Engineer: The site on our target, a DUF2947 family protein, is largely loops, with aspartates and glutamates scattered around a few aromatic rings. Water already solvates those acids well, so a binder has to make up for whatever water it displaces. The starting design is a 92-residue minibinder.

Target sequence: MMNNQTLIFDEKKYPITWRFNSVDCSLSDEDKYKIIFLIKDESKKLWDSLFSFNNLMEIKENYFLLAEKKDLDFDEDDKSRDFFVQKLQPTELLIFFWGRSNCAIIPSSILIKAWSDFFYPSDDDCIVYLVNKGKIIFSYEETFFYGNILTNKK

Starting binder: MSEVVIDDLSGEFGLSARFDEDGRLLILIRGDILLFSEPVPPSLPLELRIRRARKLVAYFRQRARRFEAKGGSVDAFIEYFQKHPMDPDILQ

Predicted starting complex, target first:
Amino acid sequence: MMNNQTLIFDEKKYPITWRFNSVDCSLSDEDKYKIIFLIKDESKKLWDSLFSFNNLMEIKENYFLLAEKKDLDFDEDDKSRDFFVQKLQPTELLIFFWGRSNCAIIPSSILIKAWSDFFYPSDDDCIVYLVNKGKIIFSYEETFFYGNILTNKK
Amino acid sequence: MSEVVIDDLSGEFGLSARFDEDGRLLILIRGDILLFSEPVPPSLPLELRIRRARKLVAYFRQRARRFEAKGGSVDAFIEYFQKHPMDPDILQ
């Protein structure tokens, strides 16, 4: 039996995953199986263990050291991908947050391949944490920012 | 009063963006079909609201192109986004 609506991800359990169940998603089924989504409570606990703020509007200059910012173009997907290629090691793990309540653990190759499937322009608090480097990439007001997270332990 | 801020009606998919009377950003396709809407803070300067609208139009243009490249139709693309919760709540 062929099912054109076969969904790899359970959108009721992981609401953000509707974005990846689309037929136009850049990721293959094999790629999708490499993504580990966390439920809301797990996402919040992980966020709280990594960040001393609850959203990007709370980031202050003493929490983030900017290294680069760039305005990425969704119409120029391949050209924009170079930003991620230059920042990410091919073999490292990332934690991608869509706000405090939604996150996924992904290989960097997944984000490089499909950055435009992960970022919506209207997302308020998309943060990528580079697990082994203490660096983040985040999007704010149409611009992508890369740099060091400067944390004071609570 | 609605305010048209991005006009790509002659473009490949007939996309446009405008703000409705309540300050919501509306993304339209094929001229007048509502594809996506979101509230935008009224305190956000006009320049930044327009930039957000431009980015969203570019985003949906790219997605529509990919939908077609994978053998989907623009009708299926529209149906997909109209049926999914684009509610900011799920991003809380």

Analyst: All the structures and binding effects discussed here are computed predictions, and none is measured. In the starting model, the binder's first helix runs past target Asp24, Asp71, Asp75, Tyr120, Pro121 and Glu142. Its second helix and the following loop lie near target Trp18.

Engineer: Is Asp89Ser something I'd regret ordering, as far as binding goes?

Analyst: No, it is predicted to improve binding, and it becomes the running best. Binder position 89 sits in a loop, where neither side chain keeps a steady contact at this stage. Elsewhere, binder Arg52 settles against target Ser122 and binder Phe77 against target Asp24, while binder Tyr80 and Phe81 stop packing against target Trp18. Removing a negative charge may help near so acidic a surface, but local contacts don't explain the gain.

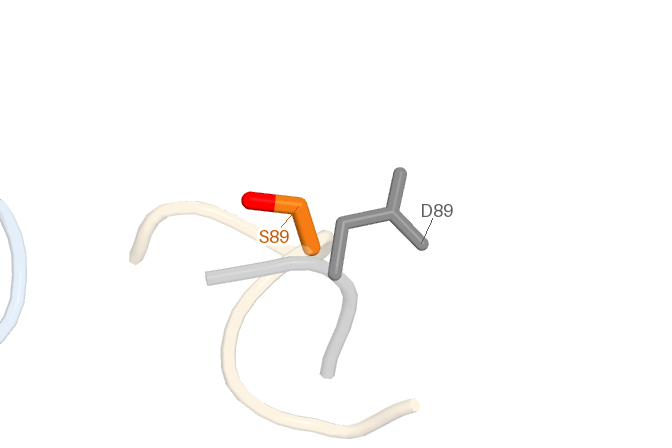
Asp89Ser, with the old side chain gray and the new one orange; target residues, blue in the close-ups, are too distant to appear here. In every panel, a dashed line is a polar contact in that particular model; the text goes by what most predictions agree on, which may be fewer bonds.

Engineer: How would you characterise the impact of Arg66Lys on the bound state?

Analyst: The modelled bound state is destabilised, so arginine stays. From the first helix, Arg66 forms salt bridges with target Asp24 and Asp117 and hydrogen bonds to Ser116 and the Asp24 backbone. In a shifted pose, lysine keeps Ser116 and Asp117 but lets go of Asp24. The charge is the same, which suggests that arginine's broad guanidinium group spans partners that a single amine cannot.

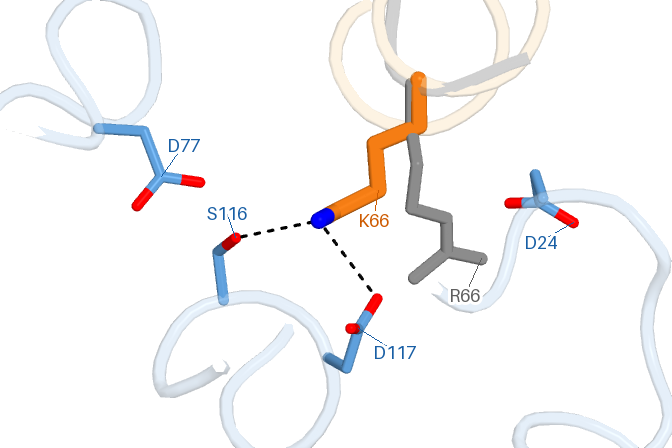
Arg66Lys with target Asp24, Asp77, Ser116 and Asp117, the old binder overlaid on the new pose.

Engineer: In which direction does Met86Leu push binding?

Analyst: Sharply downward in the prediction, and the swap is dropped. Met86, in the binder's loop, rests against target Trp18. The leucine mutant has no reliable placement on the target, so there are no new contacts to read. Both residues are hydrophobic, but flexible, unbranched methionine may fit against the indole ring in a way that branched leucine cannot.

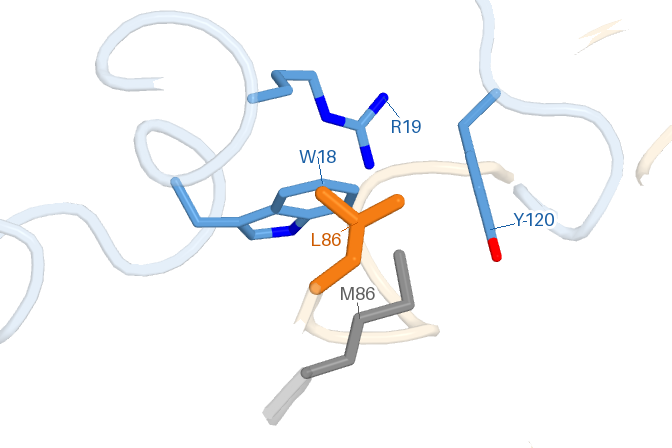
Met86Leu overlaid on the earlier design's pose, with target Trp18, Arg19 and Tyr120.

Engineer: Would Tyr59Met bind the target any differently from the running best?

Analyst: Yes, it is expected to bind more strongly, and it is carried forward with Asp89Ser. Tyr59, on the first helix, lies against target Phe74, Tyr120 and Pro121, whereas methionine touches only Tyr120. The pose moves, bringing binder Arg51 to target Tyr140 and taking binder Glu38 away from target Tyr120 and Ser122. Reduced local packing doesn't explain a gain; perhaps the more pliable side chain lets the helix seat better.

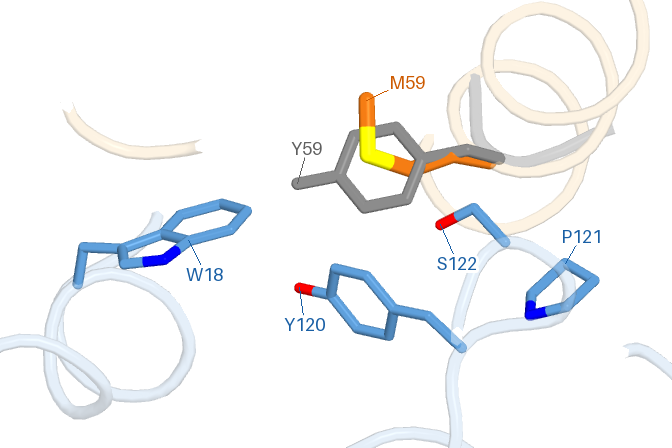
Tyr59Met with target Trp18, Tyr120, Pro121 and Ser122, the old binder overlaid on the new pose.

Engineer: Is the Gln62Lys mutant worse at binding the target than the running best?

Analyst: Yes, it is predicted to be far worse, so glutamine remains. Gln62, also on the first helix, contacts target Phe74 and Pro121 and hydrogen bonds to the Ser116 backbone. Lysine still bonds to Ser116 and gains a salt bridge with target Asp77, but the packing disappears and the pose changes. The new ion pair apparently cannot repay the loss of the neutral amide's fit.

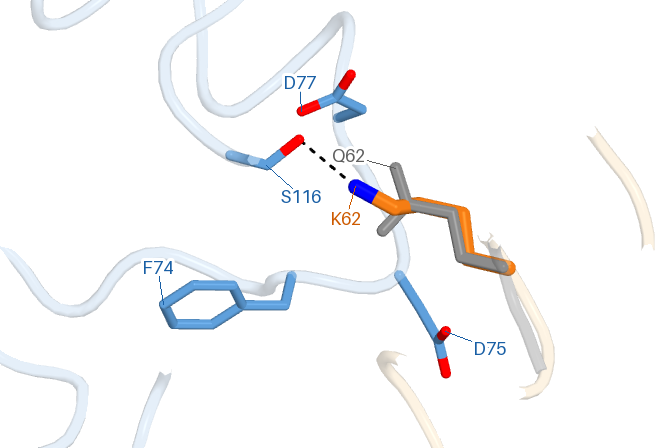
Gln62Lys with target Phe74, Asp75, Asp77 and Ser116, the old binder overlaid on the new pose.

Engineer: Would I regret ordering Arg66Ala?

Analyst: Probably; computed binding gets much worse, and the running best stands. In the current pose, binder Arg66 pairs with target Asp24 and Asp117, leans on Ser26, and hydrogen bonds to the backbones of Asp24 and Ser116. With alanine, no dependable complex emerges. A methyl group has no charge, hydrogen bond donors or reach, which likely accounts for the loss.

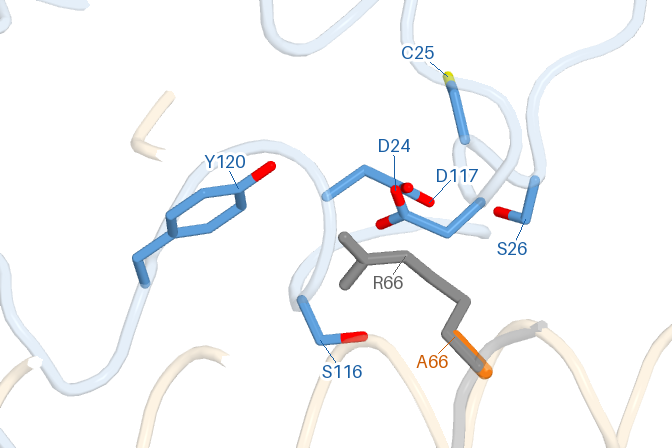
Arg66Ala overlaid on the earlier design's pose, near target Asp24, Ser26, Ser116 and Asp117.

Engineer: What does Arg66Glu do to the bound state?

Analyst: It greatly destabilises the predicted complex and is set aside. The mutant's position on the target is uncertain. In the old pose, though, a carboxylate would sit where arginine bridges target Asp24 and Asp117, presumably turning attraction into repulsion.

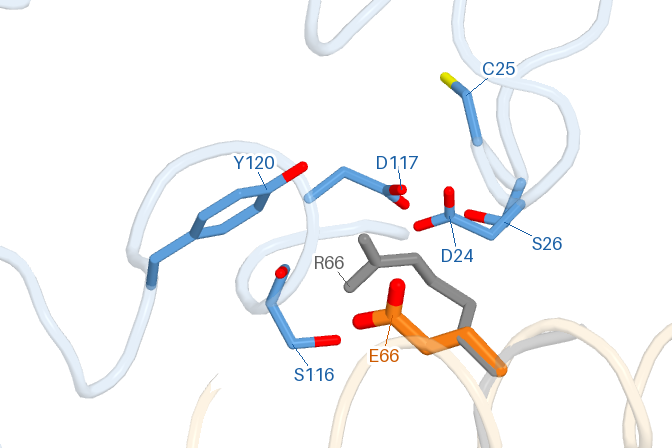
Arg66Glu overlaid on the earlier design's pose, near target Asp24, Ser116 and Asp117.

Engineer: Which way does Arg66His push binding?

Analyst: Steeply downward, by the prediction, so Arg66 is retained. This mutant also lacks a trustworthy pose. Histidine can form hydrogen bonds, but it is shorter and mostly uncharged at neutral pH, so it probably cannot link target Asp24 and Asp117. Taken with lysine, alanine and glutamate, it suggests that this position needs both arginine's charge and its shape.

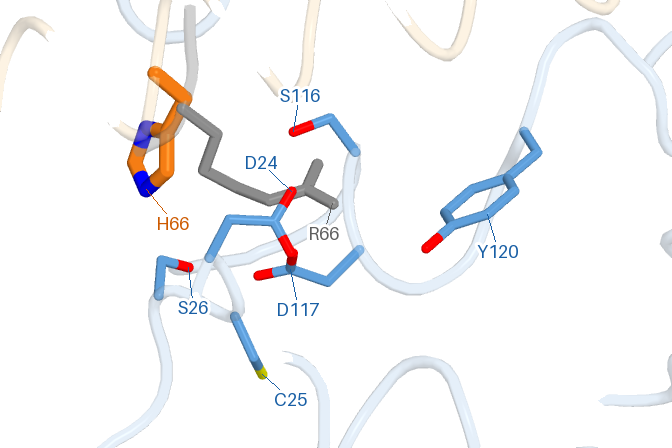
Arg66His with target Asp24, Ser26, Ser116 and Asp117.

Engineer: Would Arg65Val leave the binder holding the target any differently?

Analyst: Yes, far more weakly in the model, and it is not kept. Arg65 extends from the first helix to lie along target Asp75 and form a salt bridge with it. The valine mutant cannot be placed with confidence. Valine removes the charge and, being beta-branched, also suits a helix less well; either could contribute.

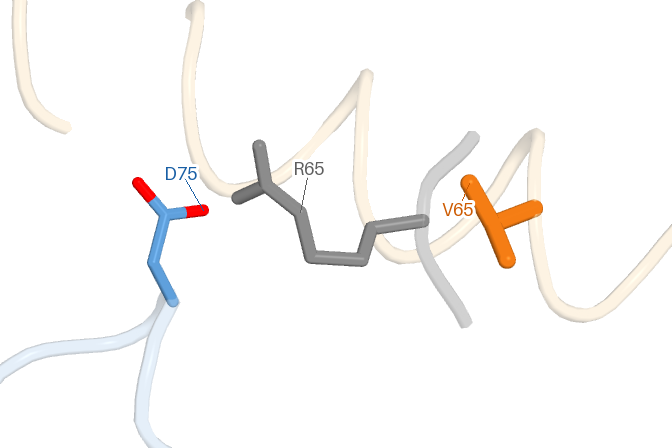
Arg65Val with target Asp75.

Engineer: Is Lys55Tyr a poorer binder than the running best?

Analyst: Yes, its predicted binding is much poorer, so lysine stays. At this point Lys55, on the first helix, touches target Ser122 and forms salt bridges with Asp124 and Glu141. Tyrosine yields no credible bound arrangement. A bulky neutral ring is probably a poor substitute for a flexible cation between acids.

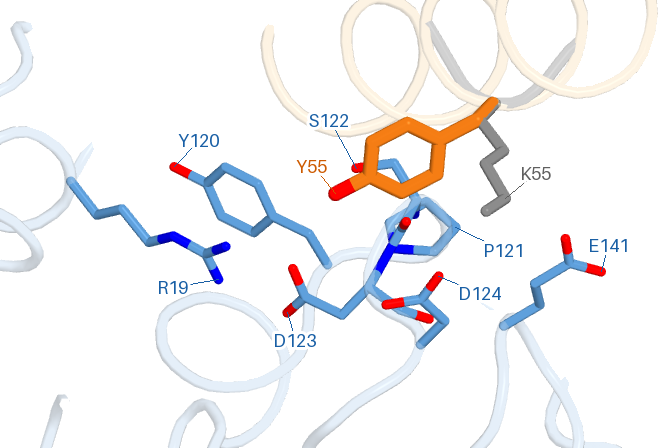
Lys55Tyr overlaid on the earlier design's pose, near target Ser122, Asp124 and Glu141.

Engineer: Is Leu56Trp an order I'd regret?

Analyst: No, modelled binding improves, and the swap joins Asp89Ser and Tyr59Met. In the running best, Leu56 on the first helix has no lasting contact with the target. Tryptophan covers target Tyr120, Pro121 and Ser122 and hydrogen bonds to Ser122. The large indole plausibly fills space that leucine leaves open, while offering a polar NH group. The pose also adjusts: binder Arg51 trades its salt bridge with target Glu141 for one with Asp71, and binder Glu38 regains target Ser122.

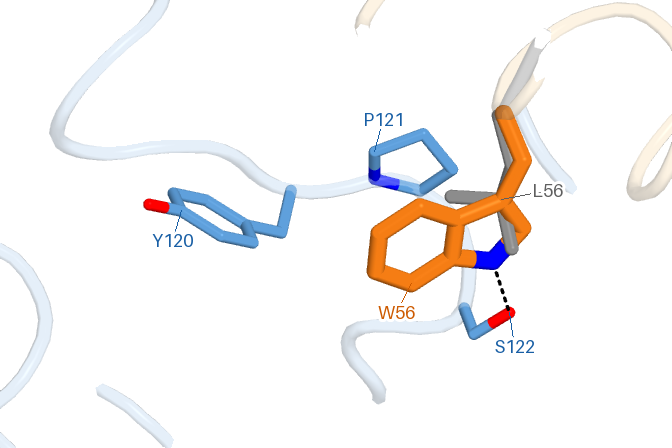
Leu56Trp with target Tyr120, Pro121 and Ser122, the old binder overlaid on the new pose.

Engineer: How would you describe the effect of Leu48Lys on the bound state?

Analyst: The bound state is computed to be less stable, so leucine is kept. Leu48, on the first helix, now rests against target Glu141, and lysine replaces that packing with a salt bridge. Meanwhile, binder Arg52 loses its hydrogen bond to target Ser122, and binder Lys55 leaves target Phe74. Charged groups must shed water to pair, and this pair may not recover that cost.

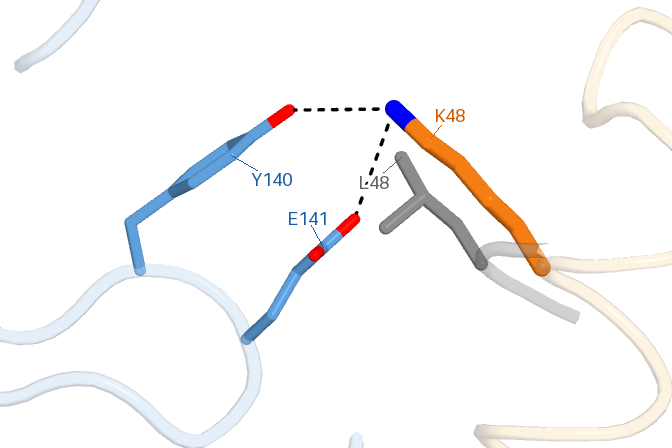
Leu48Lys with target Tyr140 and Glu141.

Engineer: In which direction does Arg51Glu move binding?

Analyst: Far downward, according to the prediction, and the running best is unchanged. Arg51, on the first helix, pairs with target Asp71 and hydrogen bonds to Thr143 and the backbones of Glu141 and Glu142. Glutamate keeps only the packing against Glu142. Losing that network while adding an acid among acids is the likely cause.

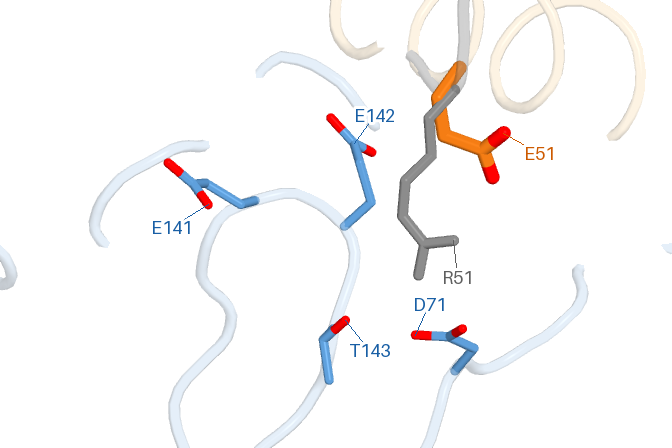
Arg51Glu with target Asp71, Glu141, Glu142 and Thr143.

Engineer: Would Glu38Pro bind any differently from the running best?

Analyst: Yes, it is expected to bind more weakly, so it is left out. Glu38, on the binder's fourth strand, hydrogen bonds to target Ser122, while proline makes no persistent contact. Binder Leu48 also slips off target Glu141. Proline lacks a backbone NH and may disturb the strand, so the missing side-chain bond need not be the whole reason.

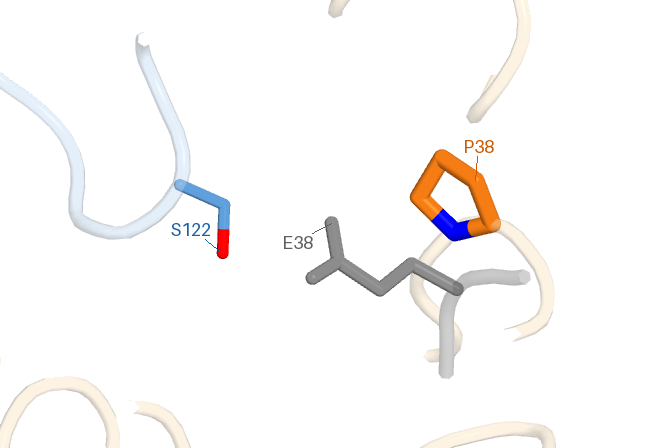
Glu38Pro with target Ser122.

Engineer: Is the Asp87Lys mutant worse at binding than the running best?

Analyst: No, it is predicted to be better, and it becomes the new running best. Asp87, in the binder's loop, only grazes target Trp18. Lysine lies against that ring and forms a salt bridge with target Glu11. It seems to suit both neighbours, offering a hydrocarbon stem to the indole and a charged tip to the acid.

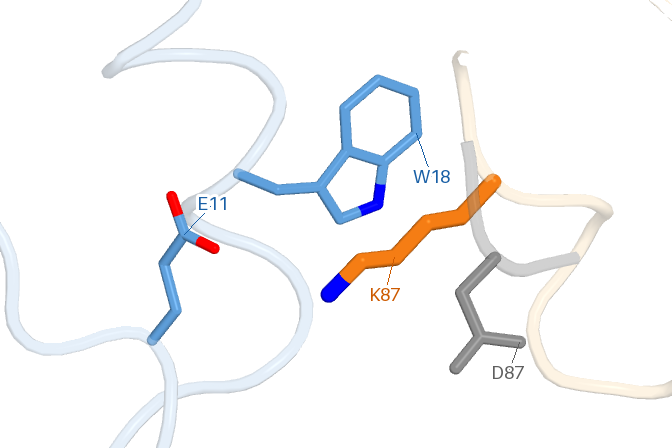
Asp87Lys with target Glu11 and Trp18.

Engineer: Would I be sorry to have ordered Arg63Leu?

Analyst: Probably; predicted binding falls a long way, and the swap is rejected. Arg63, on the first helix, forms salt bridges with target Asp24 and Asp117 and hydrogen bonds to Tyr120 and the Ser116 backbone. The leucine mutant has no convincing pose. Leucine suits a helix but can supply none of those polar interactions, which probably explains the drop.

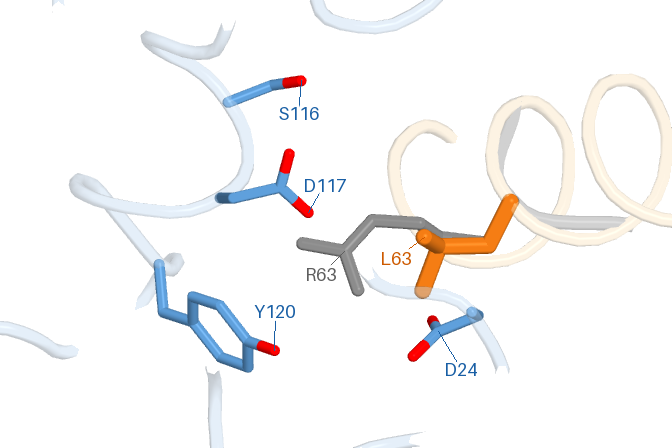
Arg63Leu overlaid on the earlier design's pose, with target Asp24, Ser116, Asp117 and Tyr120.

Engineer: Which design comes out best overall?

Analyst: Leu56Trp/Tyr59Met/Asp87Lys/Asp89Ser, which is predicted to bind far better than the start and has a confidently modelled interface. In this complex, binder Met59 reaches target Phe74, Tyr120 and Pro121, and binder Ser89 hydrogen bonds to the backbone of target Ser122. A residue's contacts can therefore change as other swaps accumulate.

Final binder: MSEVVIDDLSGEFGLSARFDEDGRLLILIRGDILLFSEPVPPSLPLELRIRRARKWVAMFRQRARRFEAKGGSVDAFIEYFQKHPMKPSILQ

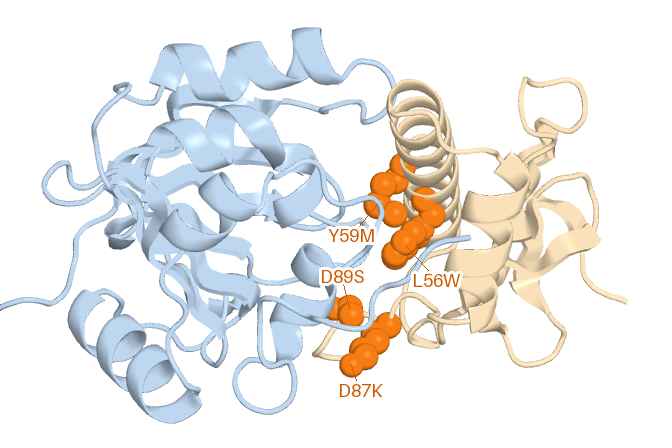
The whole final complex, with the target pale blue, the binder pale orange and the side chains that differ from the start as orange spheres.

Engineer: So what does this target want from a binder?

Analyst: The predictions favor a helix with precisely placed positive charges. Binder Arg51 and Lys55 face target Asp71 and Glu142, binder Arg65 meets target Asp75, and binder Arg63 and Arg66 engage target Asp24 and Asp117. Around target Tyr120 and Pro121, they favor a large aromatic at binder position 56 and a flexible methionine at 59, with neutral Gln62 nearby. The binder's loop does best with Met86 and Lys87 against target Trp18, and with serine over aspartate at 89.

They disfavor stripping or reversing the helix's key charges, replacing Arg66 even with lysine, putting leucine at 86, or putting proline in the strand at 38. They also warn against adding lysine just because an acid is near. At binder positions 48 and 62 it gains a salt bridge, gives up packing and fares worse, whereas the favored lysine at 87 gains a salt bridge and packing together.